The target is a HicA family toxin from a type II toxin-antitoxin system of Chloroflexota bacteria. The binding site combines a helical surface carrying arginines and hydrophobic side chains with neighbouring strands and the N-terminal loop. The binder is a nanobody, numbered sequentially along its chain rather than by an antibody scheme.

Target sequence: MSRLPLCSSAEIVRALQRAGFRKAHSSGSHQTMEKQIGGRTITTVVPLGKREVPRGTLRGILRLAEMSQVEFRKHLRS

Starting nanobody: QVQLQESGGGLVQAGSSLRLACAATGSISSMNLMGWYRQAPGKQRGMVAIILNPGFATYADSVKGRFTISRDNAKNTVYLQMNSLKPEDTATYYCHAERFLDEDSDKDVEYYWGQGTQVTVSS

This is the structural model for those sequences.
């Protein structure tokens, strides 16, 4: 089992974009990310401006994105 | 063992507001995710609103702009403020929580559900 890497806000946003998410509403503190799958929208939120997002927070972001850690790692490296 | 108890449901007319509360029998500060799901007769249980620790929230498209989730760690309670209710919002509303036991695993999760509270919106 590989440990989730420590990722910046920007790296997480980029990985989500590679997975088909698009930026939606943004505030100064967070970025909403959305992906359309068939007739529904999947939504997650990424805290902005973090050089290092805590792993527990990243896991929650991925849970809402309906994305496994394996899938996320693929998009980090591509 | 954490138990979740919903309250605040009822029968209201369209356009009304309700506030649901979910009281926990332990600290909710350890929960990575808390939220509300709903299920109408003959439908699958669906997400309504989820709030992450440290406080970011997401909503189903059908409730954006009308519903607001919040958490009060001091009271061990999560709220759902429901405004501009529509007949389509009629459902049993369930409180939900998840605790991640291992940050590096997708599978080490404790799941918690309340027993549900009925919300009925008449036209």
């Amino acid at each position: 089992m590989s440990r989730l890497p420590l990722c910046s806000s920007a790296e997480i946003v980029r990985a989500l974009q590679r997975a088909g998410f698009r930026k939606a509403h943004s505030s100064g503190s967070h970025q909403t990310m959305e992906k359309q799958i068939g007739g529904r929208t999947i939504t997650t939120v990424v805290p902005l401006g973090k050089r290092e997002v805590p792993r527990g927070t990243l896991r929650g972001i991925l849970r809402l994105a309906e994305m496994s850690q394996v899938e996320f790692r693929k998009h980090l490296r591509s | 063992q954490v138990q979740l108890q919903e309250s605040g449901g009822g029968l209201v007319q369209a356009g009304s507001s309700l506030r649901l509360a979910c009281a926990a029998t332990g600290s909710i500060s350890s929960m990575n995710l808390m939220g509300w799901y709903r299920q109408a007769p003959g439908k699958q249980r669906g997400m309504v609103a989820i709030i992450l620790n440290p406080g970011f929230a997401t909503y189903a498209d059908s409730v954006k702009g009308r519903f607001t989730i919040s958490r009060d760690n001091a009271k061990n309670t999560v709220y759902l403020q429901m405004n501009s209710l529509k007949p389509e919002d009629t459902a049993t509303y369930y409180c939900h929580a998840e605790r991640f036991l291992d940050e590096d695993s997708d599978k080490d999760v404790e799941y918690y559900w309340g027993q549900g509270t009925q919300v009925t919106v008449s036209s």

All structures here are computed, and every effect on binding is a prediction drawn from them, not a measurement.

At the outset, the nanobody's CDR2 loop lies against target His30, Val45, Pro47, Gly60 and Leu64, while CDR3 reaches target Arg3, Arg55, Arg59, Arg63 and Gln69. Each step mutates the template, meaning the best nanobody so far, and is compared with it.

## Step 1: T58L, E98I, E103G

Binder Thr58 rests on target Leu64, Glu98 forms a salt bridge with target Arg63, and Glu103 touches target Arg55 and bonds through its backbone to Gln69. Do T58L, E98I and E103G together strengthen, weaken or preserve binding?

They weaken it, by this estimate, and the starting design remains the template. The variant has no reliable pose. Losing the salt bridge may matter, as may glycine's flexibility, but the effects cannot be separated.

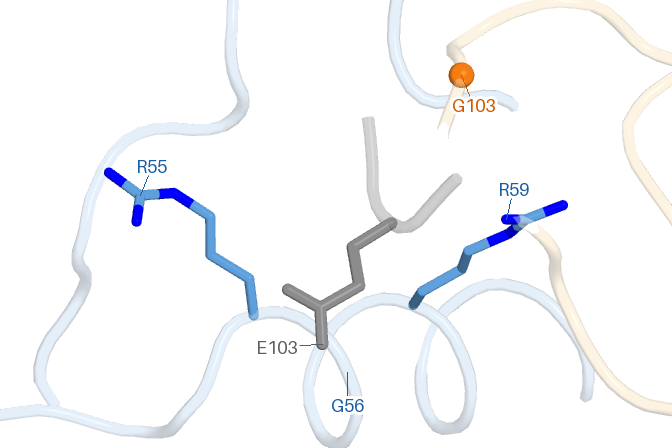
E103G near target Arg55, Gly56 and Arg59, overlaid on the template's pose, with the old side chain gray, the new orange and target residues blue. Only one of the repeated predictions is pictured each time, with dashes for its possible hydrogen bonds; a bond that most other predictions lack is treated as absent in the text.

## Step 2: F100L

Binder Phe100, in CDR3, lies against target Arg59, Gly60 and Arg63. Would you regret ordering F100L?

Probably, since predicted binding gets much worse, with no dependable placement on the target. Glycine leaves an exposed spot on a helix that a flat ring can cover while touching the flanking arginines. Leucine is hydrophobic too, but presumably lacks the right shape.

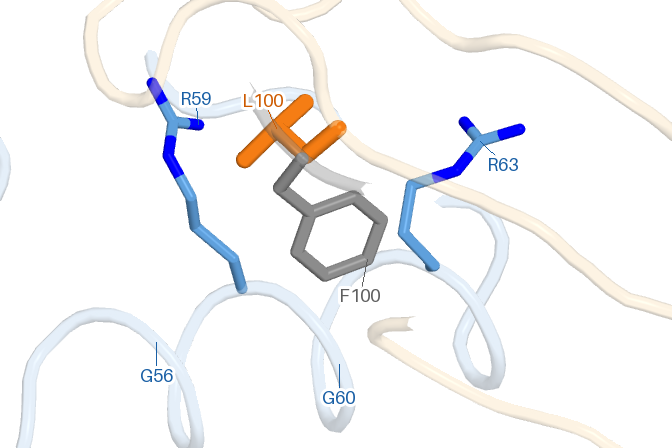
F100L with target Gly56, Arg59, Gly60 and Arg63.

## Step 3: D102E, D104N, S105G

Binder Asp102 and Ser105 make backbone hydrogen bonds to target Arg59. Asp104 pairs with target Arg3 and bonds to the Leu4 backbone. Which way does binding move with D102E, D104N and S105G?

Downward, in the prediction. Gly105 keeps its backbone bond, but Glu102 only grazes target Arg59, and Asn104 scarcely reaches Ser2 and Arg3. Binder Asp61 and Asp106 also lose bonds, to target Thr41 and the Gln69 backbone respectively, suggesting a wider loosening.

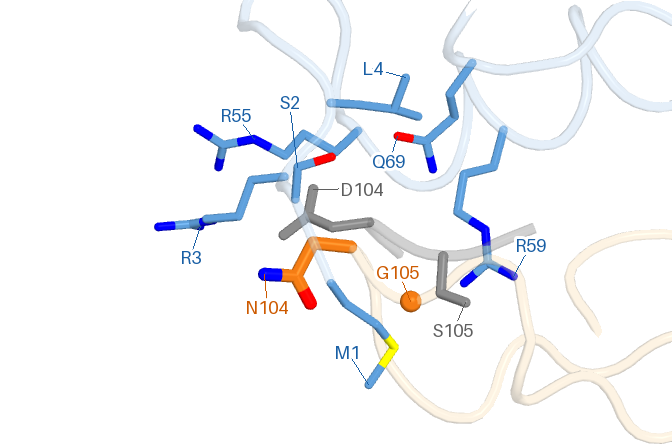
D104N and S105G with target Ser2, Arg3, Leu4 and Arg59.

## Step 4: L33N, D106F, D108W

Binder Leu33, in CDR1, leans on target Arg63. Asp106 touches target Ser68 and hydrogen-bonds to Gln69, while Asp108 just brushes target Arg59. Is binding up, down or flat after L33N, D106F and D108W?

Far down, as modelled, and the pose is uncertain. Phenylalanine cannot make aspartate's side-chain bonds, and trading acids for bulky rings may suit this arginine-rich surface poorly. The polar replacement for Leu33 could also contribute.

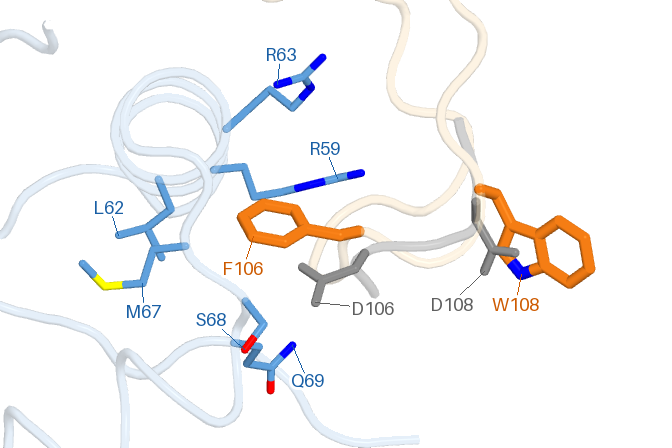
D106F and D108W with target Arg59, Arg63, Ser68 and Gln69.

## Step 5: T58N, F100N, D104L

Binder Thr58 meets target Leu64, Phe100 covers target Gly60, and Asp104 pairs with target Arg3. Which binds more strongly, the template or the variant with T58N, F100N and D104L?

The template, by a wide predicted margin. No convincing complex emerges for the variant. Given step 2, losing the ring at 100 could be enough, though the other mutations may add to the cost.

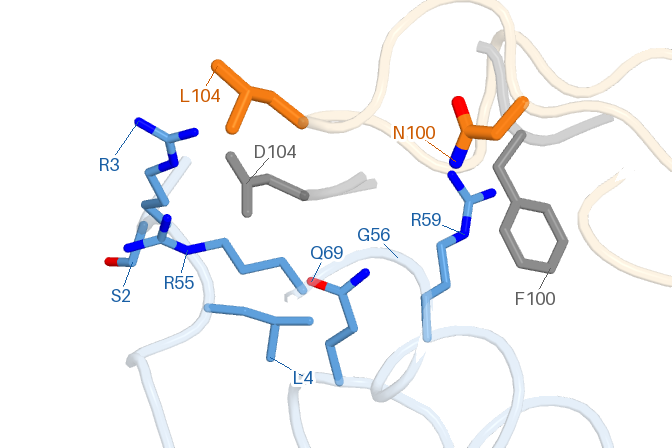
D104L and F100N overlaid on the template's pose, near target Arg3, Leu4, Gly56 and Arg59.

## Step 6: I50Y, F56R, E103D

Binder Ile50 touches target Leu64, Phe56 sits against target His30, Val45 and Pro47, and Glu103 meets target Arg55. What follows from I50Y, F56R and E103D?

Decline, and a steep one in the prediction. Without a trustworthy pose, the reasons are guesses: tyrosine may crowd target Leu64, and arginine brings charge to a largely nonpolar patch.

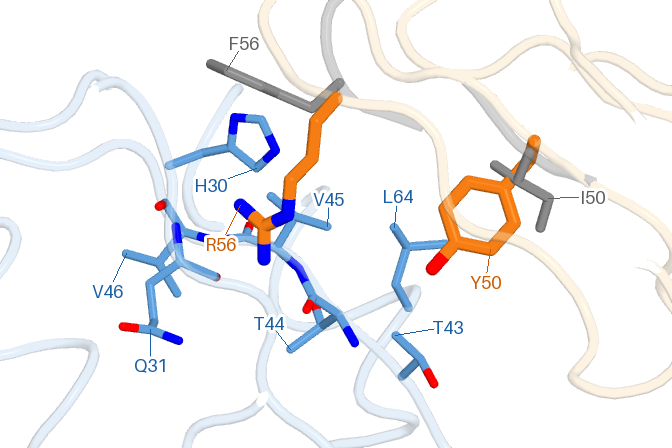
F56R and I50Y overlaid on the template's pose, near target His30, Val45 and Leu64.

## Step 7: F56I, F100P, E103R

Binder Phe56 occupies the target's His30 patch, Phe100 lies over its helix, and Glu103 contacts its Arg55. Do F56I, F100P and E103R strengthen, weaken or preserve binding?

They weaken it greatly, by this estimate, leaving the binding mode unresolved. Proline removes the ring at 100 and constrains the loop, while Arg103 would face a like charge. With those alongside it, Ile56 cannot be judged.

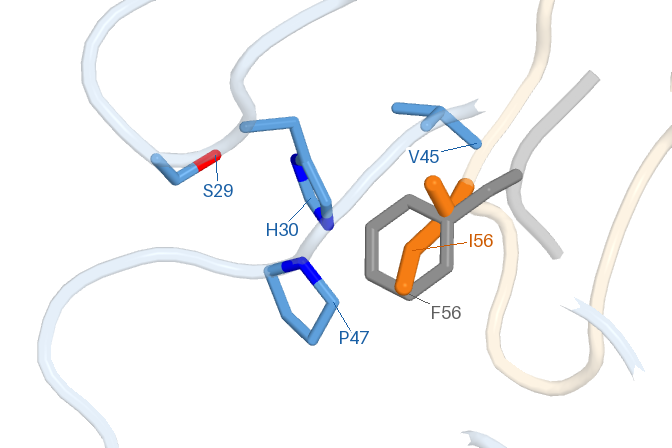
F56I with target Ser29, His30, Val45 and Pro47.

## Step 8: A57G, F100K, S105D

Binder Ala57 skims target Val45, Phe100 fits between target Arg59 and Arg63, and the Ser105 backbone bonds to that same Arg59. Would you regret ordering A57G, F100K and S105D together?

Probably, as binding is expected to be far worse. The variant finds no clear pose. Lysine replaces the ring with a positive charge between arginines, a plausible though unisolated cause.

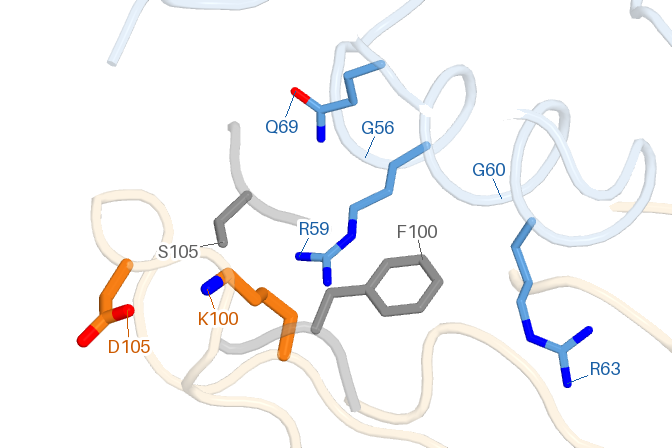
F100K and S105D overlaid on the template's pose, near target Arg59, Gly60 and Arg63.

## Step 9: L33P, F56Q, D104L

Binder Leu33 contacts target Arg63, Phe56 the target's His30 patch, and Asp104 target Arg3 and Leu4. Which way does binding move with L33P, F56Q and D104L?

Downward, according to the model. Gln56 keeps the old contacts and adds a hydrogen bond to target His30. Pro33 shifts to target Leu64, and Leu104 touches target Arg3 without the former polar bonds.

Elsewhere, binder Asn32 gains a bond to the target Gly56 backbone and Thr58 reaches target Thr43. However, binder Tyr37 and Asp61 lose their bonds to target Arg63 and Thr41, and Phe100 slips off target Gly60. The new contacts apparently cannot offset this disturbance.

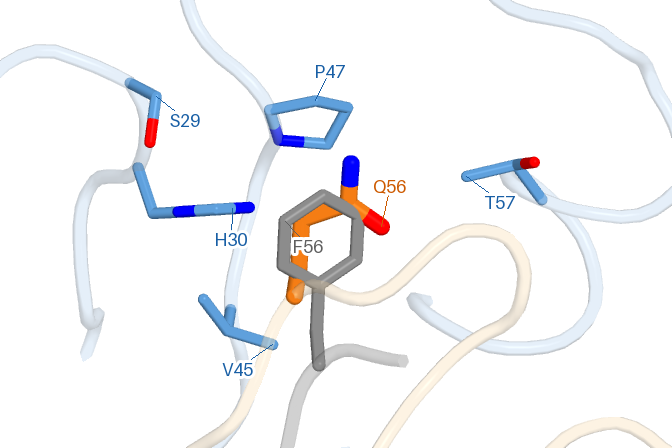
F56Q with target His30, Val45 and Pro47.

## Step 10: F100V

Binder Phe100 spans target Arg59, Gly60 and Arg63. Is binding up, down or flat after F100V alone?

Sharply down in the prediction, with no credible pose. Short, branched valine probably cannot cover this stretch of helix. Together with F100L, this suggests that hydrophobicity alone is insufficient here.

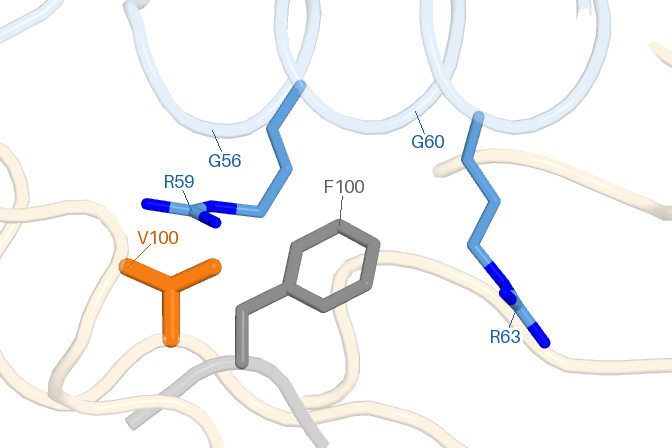
F100V with target Arg59, Gly60 and Arg63.

## Step 11: I50V

Binder Ile50, in CDR2, rests against target Leu64. Which binds more strongly, I50V or the template?

Neither; their predicted binding looks equivalent, so the template keeps isoleucine. Valine still reaches target Leu64, which suggests that the extra methyl group contributes little.

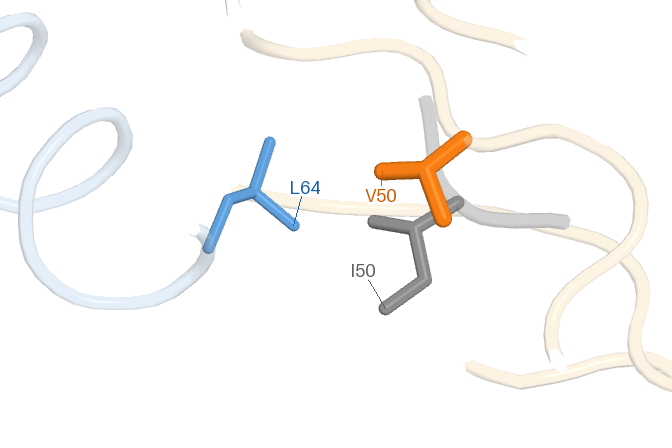
I50V with target Leu64.

## Step 12: F56D, T58S, S105A

Binder Phe56 touches target His30, Val45 and Pro47, Thr58 meets target Leu64, and the Ser105 backbone bonds to target Arg59. What verdict describes the effect of F56D, T58S and S105A?

Decline, predicted to be large. The variant cannot be placed with confidence. Aspartate may be costly to bury against valine and proline, and serine offers less nonpolar surface than threonine, but neither is tested alone.

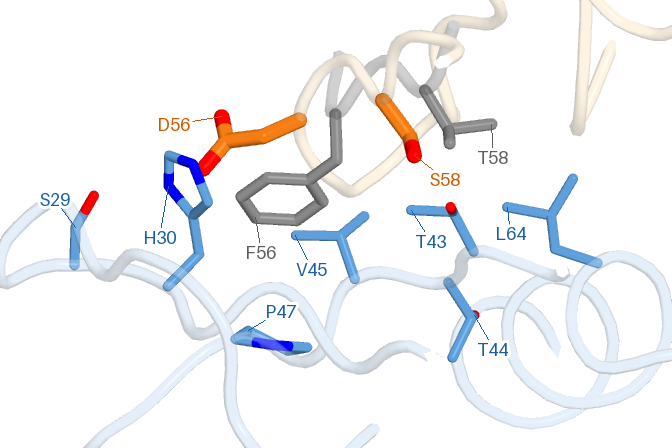
F56D and T58S with target His30, Val45, Pro47 and Leu64.

## Step 13: L52W

Binder Leu52 nestles against target Gly60 and Leu64. Does L52W strengthen, weaken or preserve binding?

It weakens it severely, by this estimate, and no reliable pose remains. Tryptophan is likely too bulky for a position so close to the target helix.

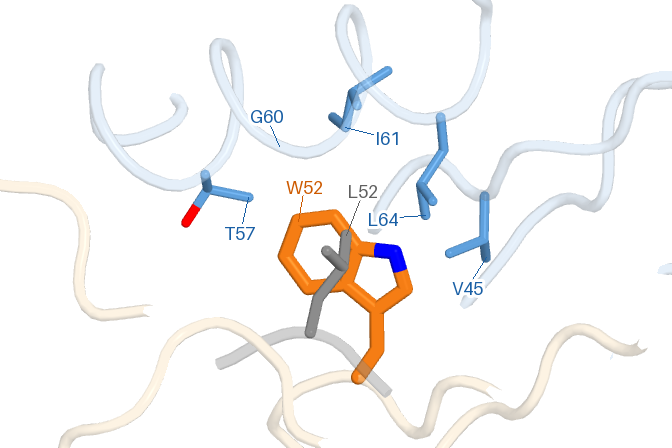
L52W with target Val45, Gly60, Ile61 and Leu64.

## Step 14: L52N

The same binder leucine supplies a nonpolar contact to target Gly60 and Leu64. Would you regret ordering L52N?

Probably, for computed binding is much worse and the pose is doubtful. Asparagine is near leucine's size, but its amide would have few bonding partners here. Both mutations at 52 suggest that size and hydrophobicity matter together.

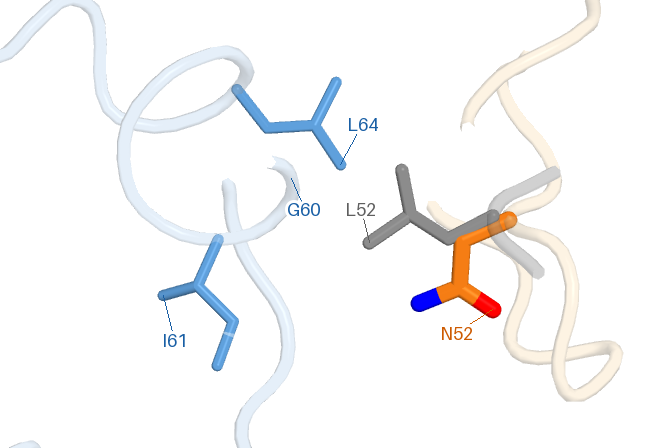
L52N with target Gly60, Ile61 and Leu64.

## Step 15: F56L

The ring of binder Phe56 contacts target His30, Val45 and Pro47. Which way does binding move with F56L?

Strongly upward in the prediction, and this variant becomes the template. Leu56 touches target His30 and Pro47. A smaller hydrophobic side chain may let CDR2 settle more comfortably, although the contacts themselves do not explain so large a gain.

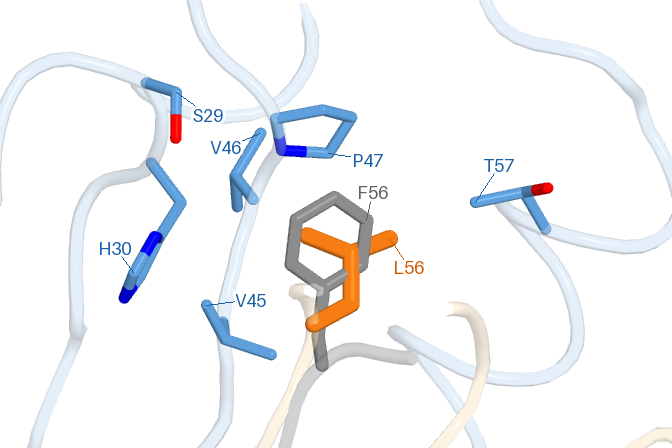
F56L with target His30, Val45 and Pro47.

## Step 16: T58S, F100G, S105A

In the new template, binder Thr58 still meets target Leu64, Phe100 covers the target helix, and the Ser105 backbone bonds to target Arg59. Is binding up, down or flat after T58S, F100G and S105A?

Far down, as computed, with no settled pose. Glycine removes the whole side chain at 100, an obvious suspect. Yet T58S and S105A also appear in step 12, so they may share responsibility.

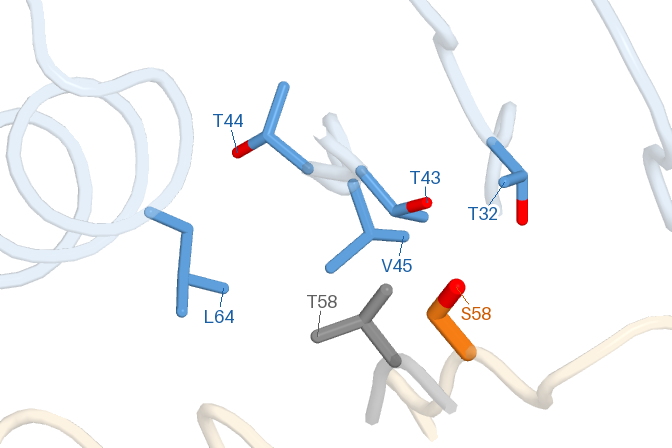
T58S with target Thr43, Thr44, Val45 and Leu64.

## Step 17: D104N

Binder Asp104 lies against target Arg3 and forms a salt bridge with it. Which binds more strongly, D104N or the template?

Neither, by this prediction, and the template stays. Asn104 still touches target Arg3 and makes a hydrogen bond to the Leu4 backbone. The charge seems dispensable, perhaps because that bond compensates.

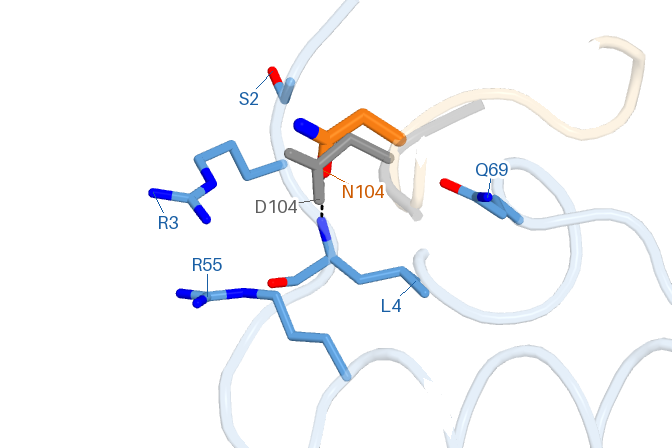
D104N with target Ser2, Arg3 and Leu4.

## Step 18: T58V, D104N, K107S

Binder Thr58 touches target Leu64, Asp104 pairs with target Arg3, and the Lys107 backbone bonds to target Arg59. What comes of T58V, D104N and K107S?

Improvement, as predicted, and all three mutations enter the template. Val58 keeps target Leu64 and adds Thr43, Thr44 and Val45. Asn104 touches target Met1 and Arg3, while Ser107 has no lasting contact.

Valine keeps threonine's branched shape but replaces its hydroxyl with a methyl, which may seat it better against the strand. Removing lysine may also ease repulsion from the target's arginines. D104N is neutral alone, pointing toward the other two without distinguishing them.

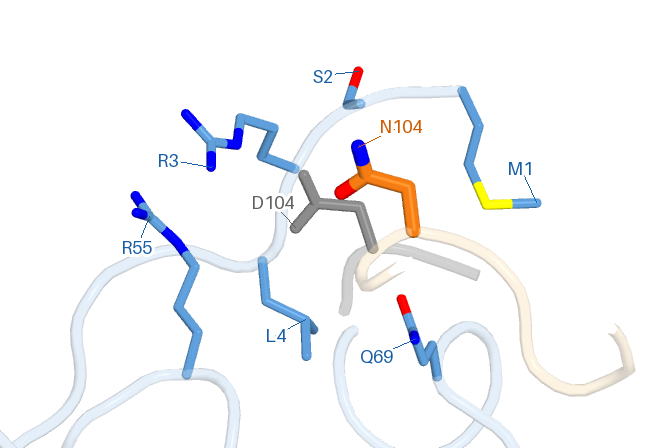
D104N with target Met1, Arg3, Leu4 and Arg55.

## Step 19: G55K, L56I, E103L

Binder Gly55 has no persistent contact, Leu56 now touches target Val45 and Pro47, and Glu103 meets target Arg55 while its backbone bonds to Gln69. Do G55K, L56I and E103L strengthen, weaken or preserve binding?

They strengthen it, by this estimate, and all are kept. Lys55 reaches target His30, and Ile56 touches target His30 and Val45. Leu103 retains the backbone bond and spreads across target Arg55, Gly56 and Arg59, probably exploiting the arginines' nonpolar stems.

Binder Asn104 gains a hydrogen bond to target Arg55, while Leu52 loses touch with target Ile61 and Val58 with target Val45. No single mutation can be credited, but isoleucine is evidently workable at 56, which step 7 could not reveal.

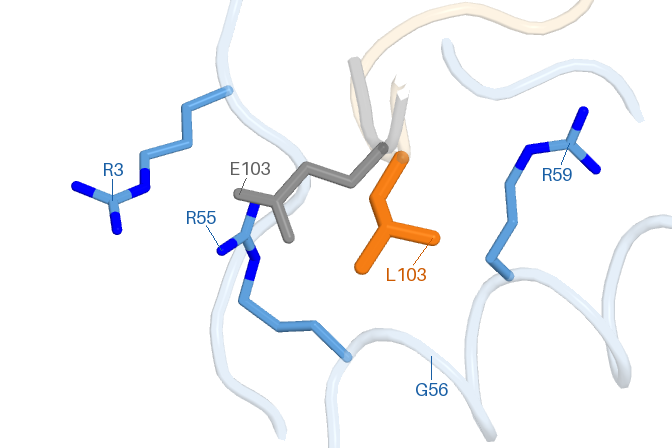
E103L with target Arg3, Arg55, Gly56 and Arg59.

## The resulting design

The step 19 variant is the best overall, with a confidently modelled interface and far better predicted binding than the start. It carries G55K, F56I, T58V, E103L, D104N and K107S.

Final nanobody: QVQLQESGGGLVQAGSSLRLACAATGSISSMNLMGWYRQAPGKQRGMVAIILNPKIAVYADSVKGRFTISRDNAKNTVYLQMNSLKPEDTATYYCHAERFLDLNSDSDVEYYWGQGTQVTVSS

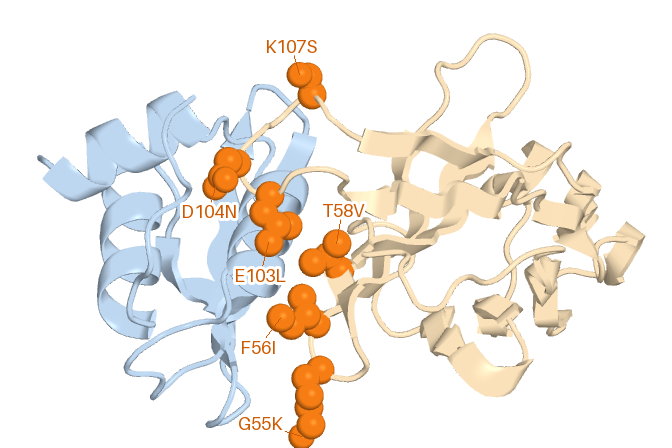
The whole final complex, with the target pale blue, the binder pale orange and side chains that differ from the start as orange spheres.

## What the target wants

The predictions favor shape-matched hydrophobic contacts on the target helix: binder Phe100 over target Gly60, between Arg59 and Arg63, and binder Leu52 against target Gly60 and Leu64. Every replacement tried at either position fares badly. At binder position 50, isoleucine and valine serve about equally.

Near the target's strands, they favor a medium aliphatic side chain at binder position 56, with leucine giving the only gain isolated to one mutation. Val58, Lys55 and Leu103 belong to favorable combinations, so their individual value is less certain. Binder position 104 accepts aspartate or asparagine beside target Arg3.

Polar contacts persist around this core and seem worth preserving. Binder Tyr37 and Glu98 hold target Arg63, beside the packing of binder Leu33. The CDR3 backbone bonds to target Arg59, binder Asp106 to target Gln69, and framework Asp61 and Lys64 to target Thr41 and Glu34.

The predictions argue against losing the ring at 100 and against bulk or polarity at 52. More tentatively, since the evidence comes from combined mutations, they disfavor charge at 56, serine at 58 and large aromatics in place of the CDR3 aspartates at 106 and 108.